Interviewer: How does a binder grip a site where small and oily side chains, with backbone left exposed among them, sit beside arginines and glutamates? That is the problem posed by this largely helical patch of an acyl-CoA thioesterase from Betaproteobacteria.

The target sequence is: MTDAQTGFESISGRHACEVQWGDCDPAGIIFYPTYFRWFDAATWAFFAAVGYGARRMRAEGLAMPLVSANCEFQRPAEQGDRCEVRSRIVRFGGKSFVVEHEVVREDGVVLARGSETRVWGKHIAGPGSPMKGQVIGEELKMLFQRRSG

The starting binder, a nanobody numbered sequentially along its chain, is: EVQLLESGGGEVQPGGSLRLSCAASGFTLSSWVSSWYRQAPGKQREWVSTINTDGNIGYAESVKGRFTISRDNAKNTLYLQMSSLRAEDTAVYYCATHEVPLGADTNREAEIYWGQGTLVTVKP

Predicted structure:
Amino acid sequence: MTDAQTGFESISGRHACEVQWGDCDPAGIIFYPTYFRWFDAATWAFFAAVGYGARRMRAEGLAMPLVSANCEFQRPAEQGDRCEVRSRIVRFGGKSFVVEHEVVREDGVVLARGSETRVWGKHIAGPGSPMKGQVIGEELKMLFQRRSG
Amino acid sequence: EVQLLESGGGEVQPGGSLRLSCAASGFTLSSWVSSWYRQAPGKQREWVSTINTDGNIGYAESVKGRFTISRDNAKNTLYLQMSSLRAEDTAVYYCATHEVPLGADTNREAEIYWGQGTLVTVKP
């Protein structure tokens, strides 16, 4: 179990994105599911940056399946807009964690905010086998801990 | 040409002490996350301890109070001081390290570097 009273404060992850033609609706405005694809990519990039990239995850039988996700849309974006998904771990639970995301266009405008709740999982018997949640230990938590100061 | 070179392993009686060293070259330890792992015969590799870039330290429950991780930035060397050793501590010990960019503001996957390992044997 992890709670805010332990003094945990996350480092920030940043993941660059650009609105593509295929990300837009007929009006030329970003289609809302695009943000969820960006959140997923940002979470994986964040873990890769702290040493848990996809290759390592696969080799160690690790996974982080999604439990829930949400997004609040604040401003529209158009094809070609360059954005950055800024991410942080809000909290670690016993076997789950919450990542918050903020999508900011290069001019500083916040386009969307959201979060993901995920399980820290491990495959029981190697690749292709069923997966179960595993206790989130200090090894993982300390990789995301911001230095006080 | 990141390189990690462990030393300090050997045989010891129960209750004894050893200090493991991991000499690093090709990078500056203070800018990277550094860890000790161990692997006993027939078992999966397990995490022992980590010191991150800001000096925060974590330990596995099985070693808390007995092992101390430290870093000497002048010698670019990671240490693991082991005391009150038990038979269950017998394993090959590995140091591992990787860079964590400040603010994690890159899409680049961090590469993890491992040492060759040093054997610690605690006699029955």

Designer: It has to match shape, hydrogen bonding and charge together, using its framework and its binding loops, the CDRs. All the structures and outcomes here come from computation, not experiment.

Interviewer: Choose one label for H98N: beneficial, detrimental or neutral.

Designer: Detrimental, by prediction. H98, in CDR3, hydrogen-bonds to the backbone of target V50 and rests against target V50 and G51. Asparagine can also hydrogen-bond, but it is shorter and has no ring, so it may miss that fit. This is an inference, since the candidate has no reliably modelled pose.

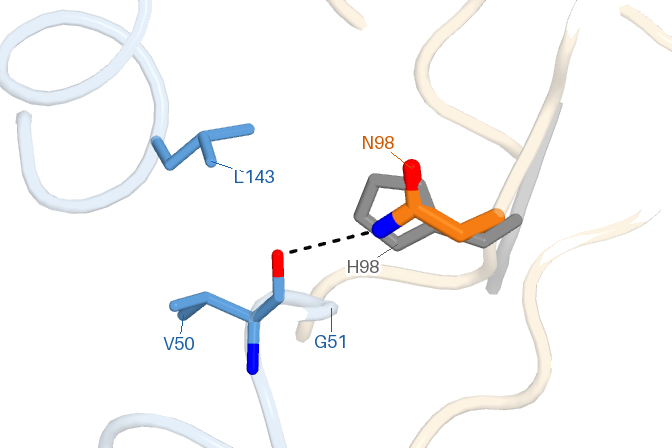
H98N with target V50, G51 and L143, showing the old side chain in gray, the new in orange and target residues in blue. Each close-up shows one of several predicted models, with close polar atoms joined by dashes; the text goes by what most predictions agree on, which may be fewer bonds.

Interviewer: How does Y59E look for binding?

Designer: Poor; predicted binding deteriorates. Y59, in CDR2, only grazes target E138. The candidate's placement is uncertain, but it gives up an aromatic ring that may support the loop, and it could bring like charges together.

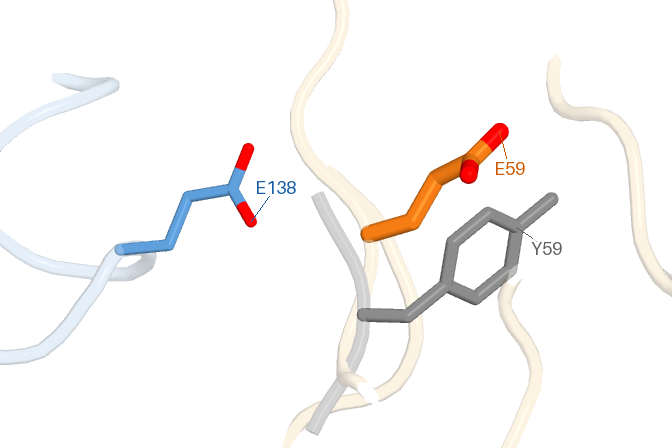
Y59E beside target E138.

Interviewer: Would G58P disrupt binding to the target?

Designer: Yes, severely, in the prediction. G58, in CDR2, lies at the edge of contact with target E138 and M142. Glycine allows backbone angles that proline forbids and takes up minimal room. Either property could matter, and there is no dependable pose to distinguish them.

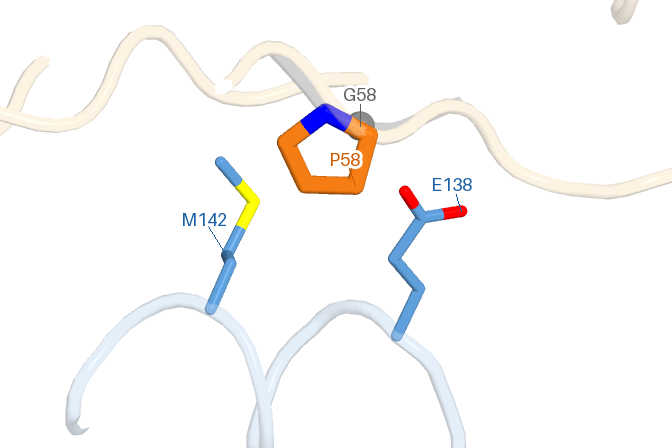
G58P laid onto the earlier design's pose, with target E138 and M142.

Interviewer: Which label fits I51V?

Designer: Neutral, as computed. I51, in CDR2, brushes target M142, while the smaller valine makes no lasting contact. Nearby, binder D54 gains a backbone hydrogen bond with target R147, without an overall benefit. The starting sequence remains the working design.

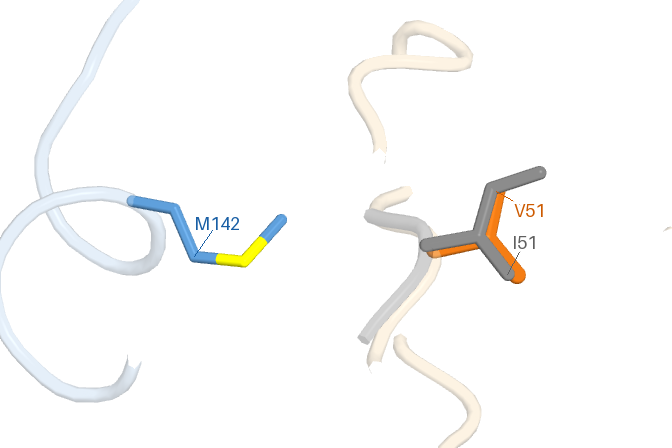
I51V beside target M142.

Interviewer: And how does I57V look?

Designer: Poor, with weaker binding expected. I57, also in CDR2, touches target E138 and M142 only lightly, yet removing one carbon leaves the complex without a convincing pose. Such faint contacts don't explain the loss.

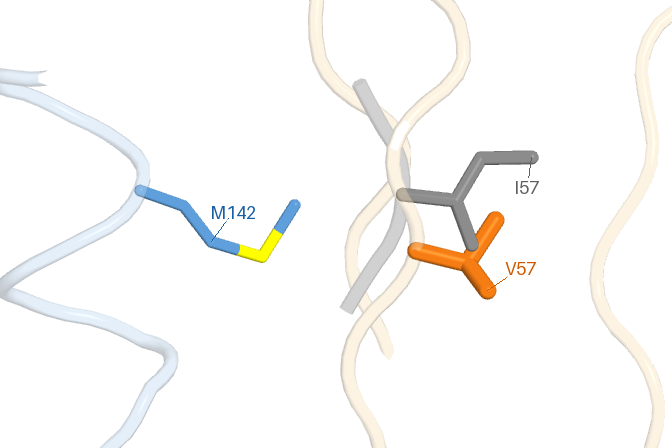
I57V beside target M142.

Interviewer: Would Y59N disrupt binding?

Designer: Yes, predicted binding suffers, and the binder can't be placed with confidence. Asparagine is uncharged, so repulsion from target E138 can't account for both mutations at this CDR2 position. Their shared loss of the tyrosine ring is the likelier cause.

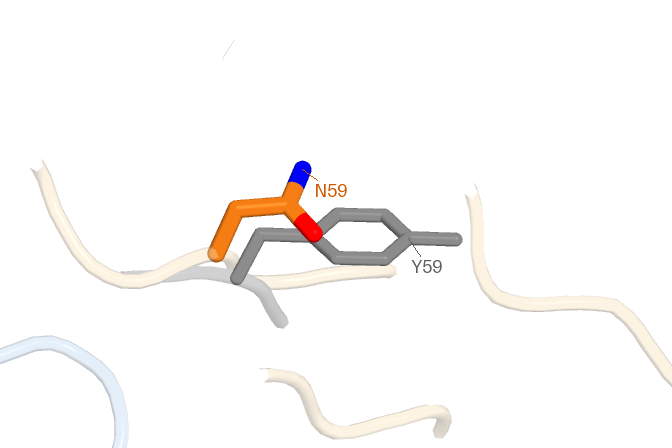
Y59N, with no target residue close enough to be drawn.

Interviewer: Is G58R beneficial, detrimental or neutral?

Designer: Strongly detrimental in the model, with no trustworthy pose. A long, flexible arginine might seem a good partner for target E138, but it suffers a large loss, as rigid proline does. I infer that this spot in CDR2 needs glycine's small size or backbone freedom.

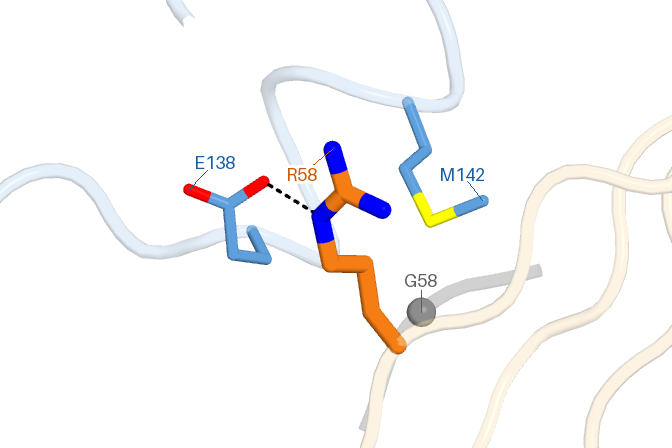
G58R with target E138 and M142.

Interviewer: How does N107P look for binding?

Designer: Poor; computed binding declines. N107, in CDR3, skims target H15 and A45, and the candidate's contacts are unresolved. Proline removes a backbone hydrogen-bond donor and restricts the loop's shape, which may matter more than those light touches.

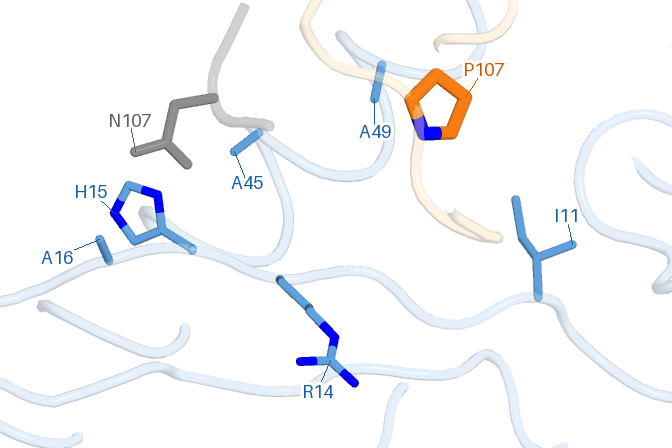
N107P laid onto the earlier design's pose, with target I11, R14, H15, A16, A45 and A49.

Interviewer: Would I57W disturb binding?

Designer: Yes, it is predicted to. Tryptophan offers more surface near target E138 and M142, but no credible pose results. With a smaller and a larger replacement both losing, isoleucine's particular shape may suit this part of CDR2.

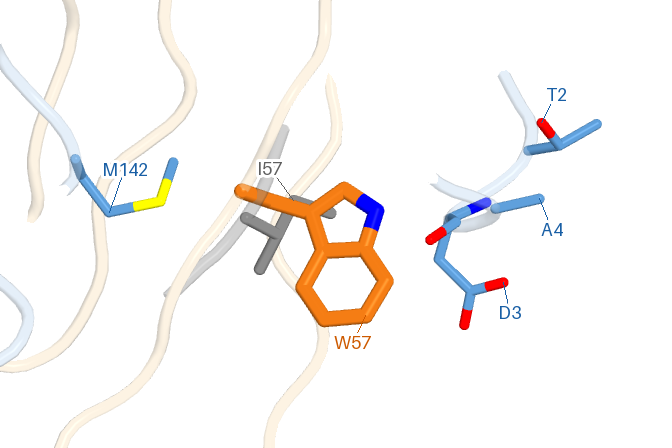
I57W with target T2, D3, A4 and M142.

Interviewer: Give me a label for E109D.

Designer: Detrimental, and by a large predicted margin. E109, in CDR3, lies against target A48 and G53. Aspartate keeps the charge but is one methylene shorter, which suggests that reach matters against these small residues. The candidate's pose is too uncertain to confirm that.

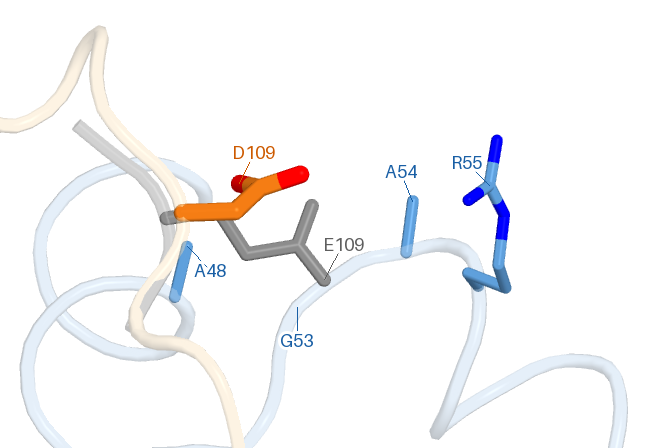
E109D laid onto the earlier design's pose, with target A48, G53, A54 and R55.

Interviewer: What is the outlook for A104Y?

Designer: Poor; modelled binding weakens. A104, in CDR3, sits against target F46. Tyrosine could in principle pair with that ring, but no reliable arrangement emerges, perhaps because it is too bulky here.

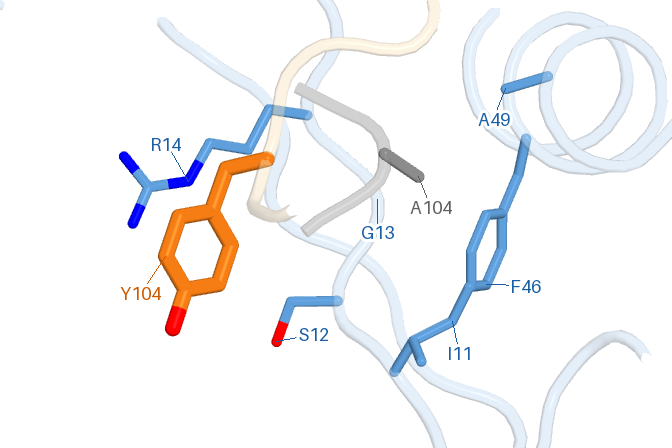
A104Y laid onto the earlier design's pose, with target residues including R14, F46 and A49.

Interviewer: Would I112E disrupt binding to the target?

Designer: Yes, according to the prediction. I112, in CDR3, nestles against target G51 and R56. Glutamate might pair with the arginine, but no firm pose supports that. Arginine also has a hydrocarbon stem, and nonpolar packing may be worth more here than an opposite charge. The working design is still the starting sequence.

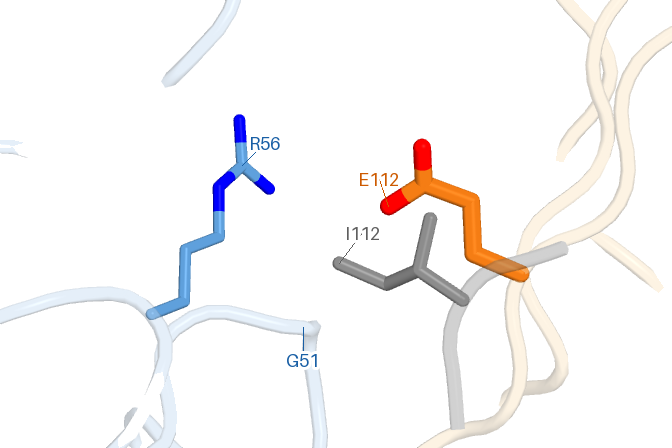
I112E with target G51 and R56.

Interviewer: Choose a label for N52M.

Designer: Beneficial, with a large predicted gain. N52, in CDR2, hydrogen-bonds to the backbone of target M142. Methionine gives that up and packs against target M142 and L143, while binder N56 gains a contact with target F8. A flexible, oily side chain probably suits this hydrophobic helical surface better than an amide that must shed water to bind. N52M is carried into the working design.

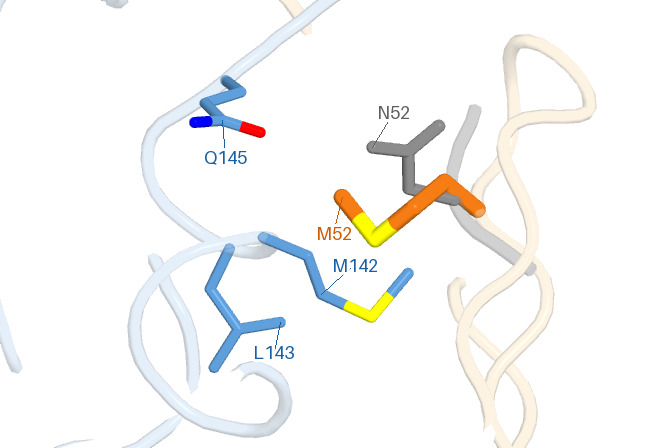
N52M with target M142, L143 and Q145.

Interviewer: How does D105R look on that background?

Designer: Poor; predicted binding falls. D105, in CDR3, leans on target R14 and forms a salt bridge with it. Arginine bridges to target E84 instead. The new pair apparently doesn't repay the lost one, perhaps because it also brings positive charge near target R14.

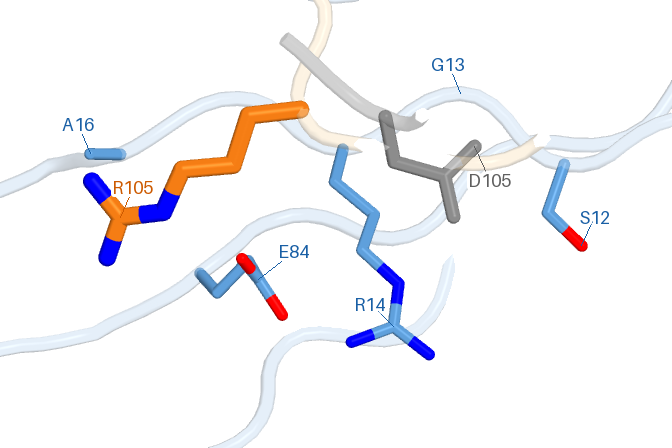
D105R with target S12, G13, R14, A16 and E84.

Interviewer: Would E109D disrupt binding now that N52M is present?

Designer: Yes, computed binding drops again. The shorter CDR3 side chain keeps its contact with target A48 but loses target G53, which supports the argument about reach. Elsewhere, binder D54 trades its hydrogen bond to the backbone of target R147 for a salt bridge with that residue, and binder N56 leaves target F8.

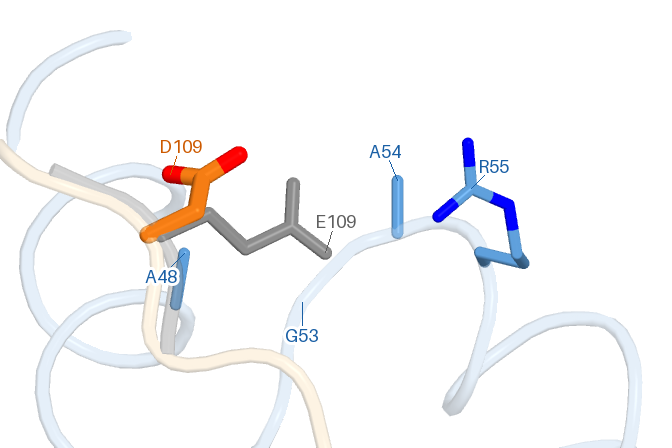
E109D with target A48, G53, A54 and R55.

Interviewer: Which label goes to R108P?

Designer: Detrimental, as modelled. R108, in CDR3, only just reaches target A49, and proline holds no steady contact. Over in CDR2, binder D54 loses both its packing and its hydrogen bond with target R147. Proline may reshape its loop enough to shift how the whole binder sits.

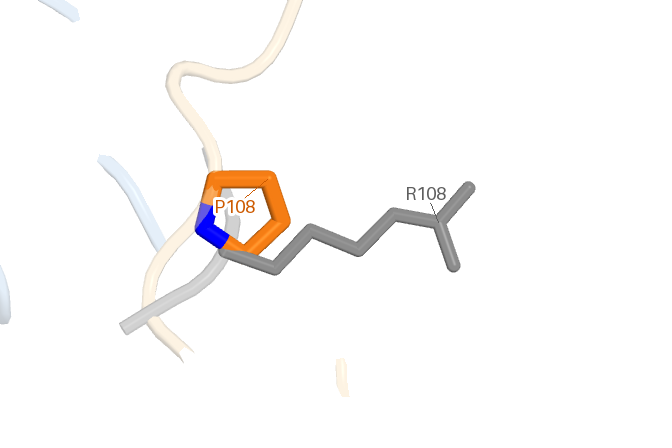
R108P, with no target residue near enough to be drawn.

Interviewer: How does P101L look for binding?

Designer: Promising: predicted binding improves. P101, in CDR3, hardly meets target A49, whereas leucine packs against it and forms a backbone-to-backbone hydrogen bond with it. Unlike proline, leucine has a backbone NH and more freedom to turn, either of which could permit that bond.

Meanwhile, binder D54 swaps its hydrogen bond to the backbone of target R147 for a salt bridge, and binder N56 moves from target F8 to target R147. The same swap accompanies the losing E109D, so the contacts with target A49 are the likelier source of the gain. P101L joins N52M in the working design.

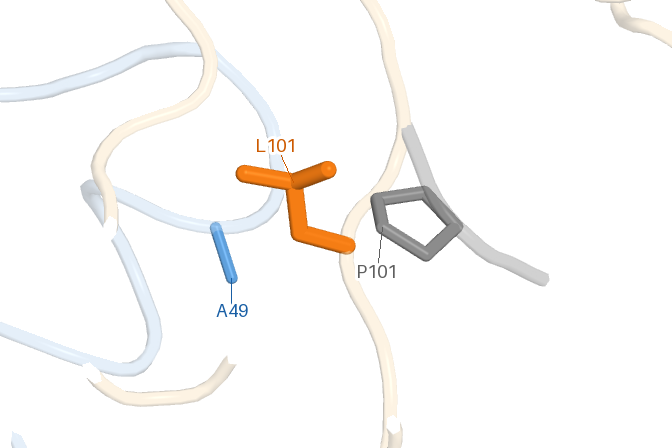
P101L beside target A49.

Interviewer: Would A104S disrupt binding?

Designer: No, binding looks undisturbed in the prediction. In this working design, A104 in CDR3 no longer has a steady target contact, and serine makes none either. A small change at a disengaged position plausibly matters little, and alanine stays.

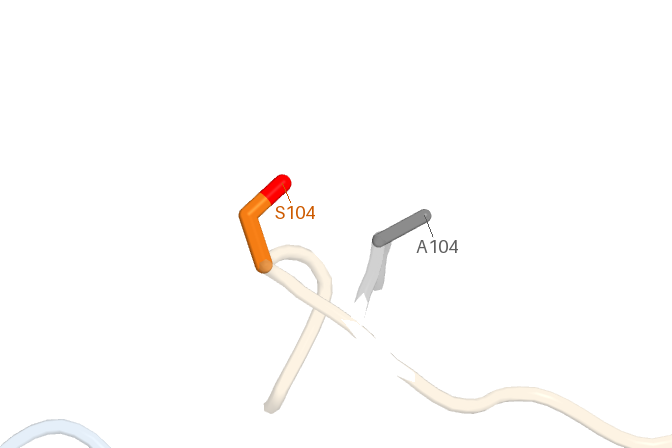
A104S, with no target residue close enough to be drawn.

Interviewer: Which design is best overall?

Designer: N52M/P101L, which has a confidently modelled interface and is predicted to bind far better than the start.

Its sequence is: EVQLLESGGGEVQPGGSLRLSCAASGFTLSSWVSSWYRQAPGKQREWVSTIMTDGNIGYAESVKGRFTISRDNAKNTLYLQMSSLRAEDTAVYYCATHEVLLGADTNREAEIYWGQGTLVTVKP

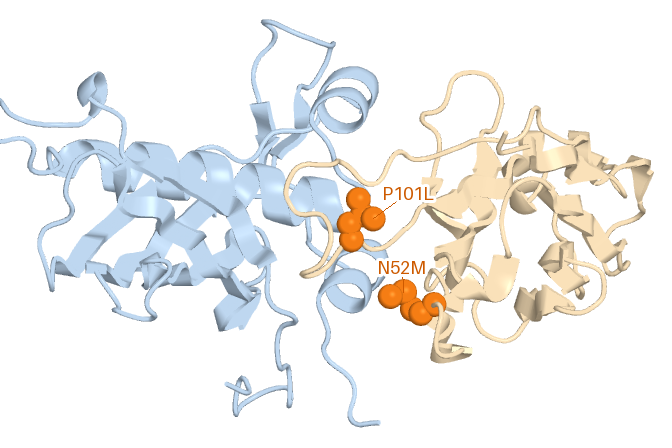
The whole final complex, with the target in pale blue, the binder in pale orange and the side chains changed by N52M/P101L as orange spheres.

Interviewer: So what does this target want from a binder?

Designer: The predictions favor nonpolar side chains against its helices: binder M52 on target M142 and L143, binder L101 on target A49, and binder I112 on target R56. They also favor a close CDR3 fit, with backbone hydrogen bonds from binder L101 and A110 to target A49 and A48, respectively. Binder H98 rests on target G51, and binder E109 is long enough to span target A48 and G53.

Opposite charges meet around those contacts, with binder R45, D54 and E111 paired to target E60, R147 and R55. The binder's framework adds Y37, hydrogen-bonded to target R56 and E139, and W47, lying against target E138 and E139. No candidate changes these positions, so their importance rests on modelled contacts alone.

In the binder, the predictions favor keeping I57, Y59 and especially G58, although they scarcely touch the target. They argue against shortening H98 or E109, putting tyrosine at 104, reversing the charge at 105, making 112 acidic, or placing proline at 107 or 108. A nearby opposite charge on the target is, by itself, a poor reason to expect a mutation to help.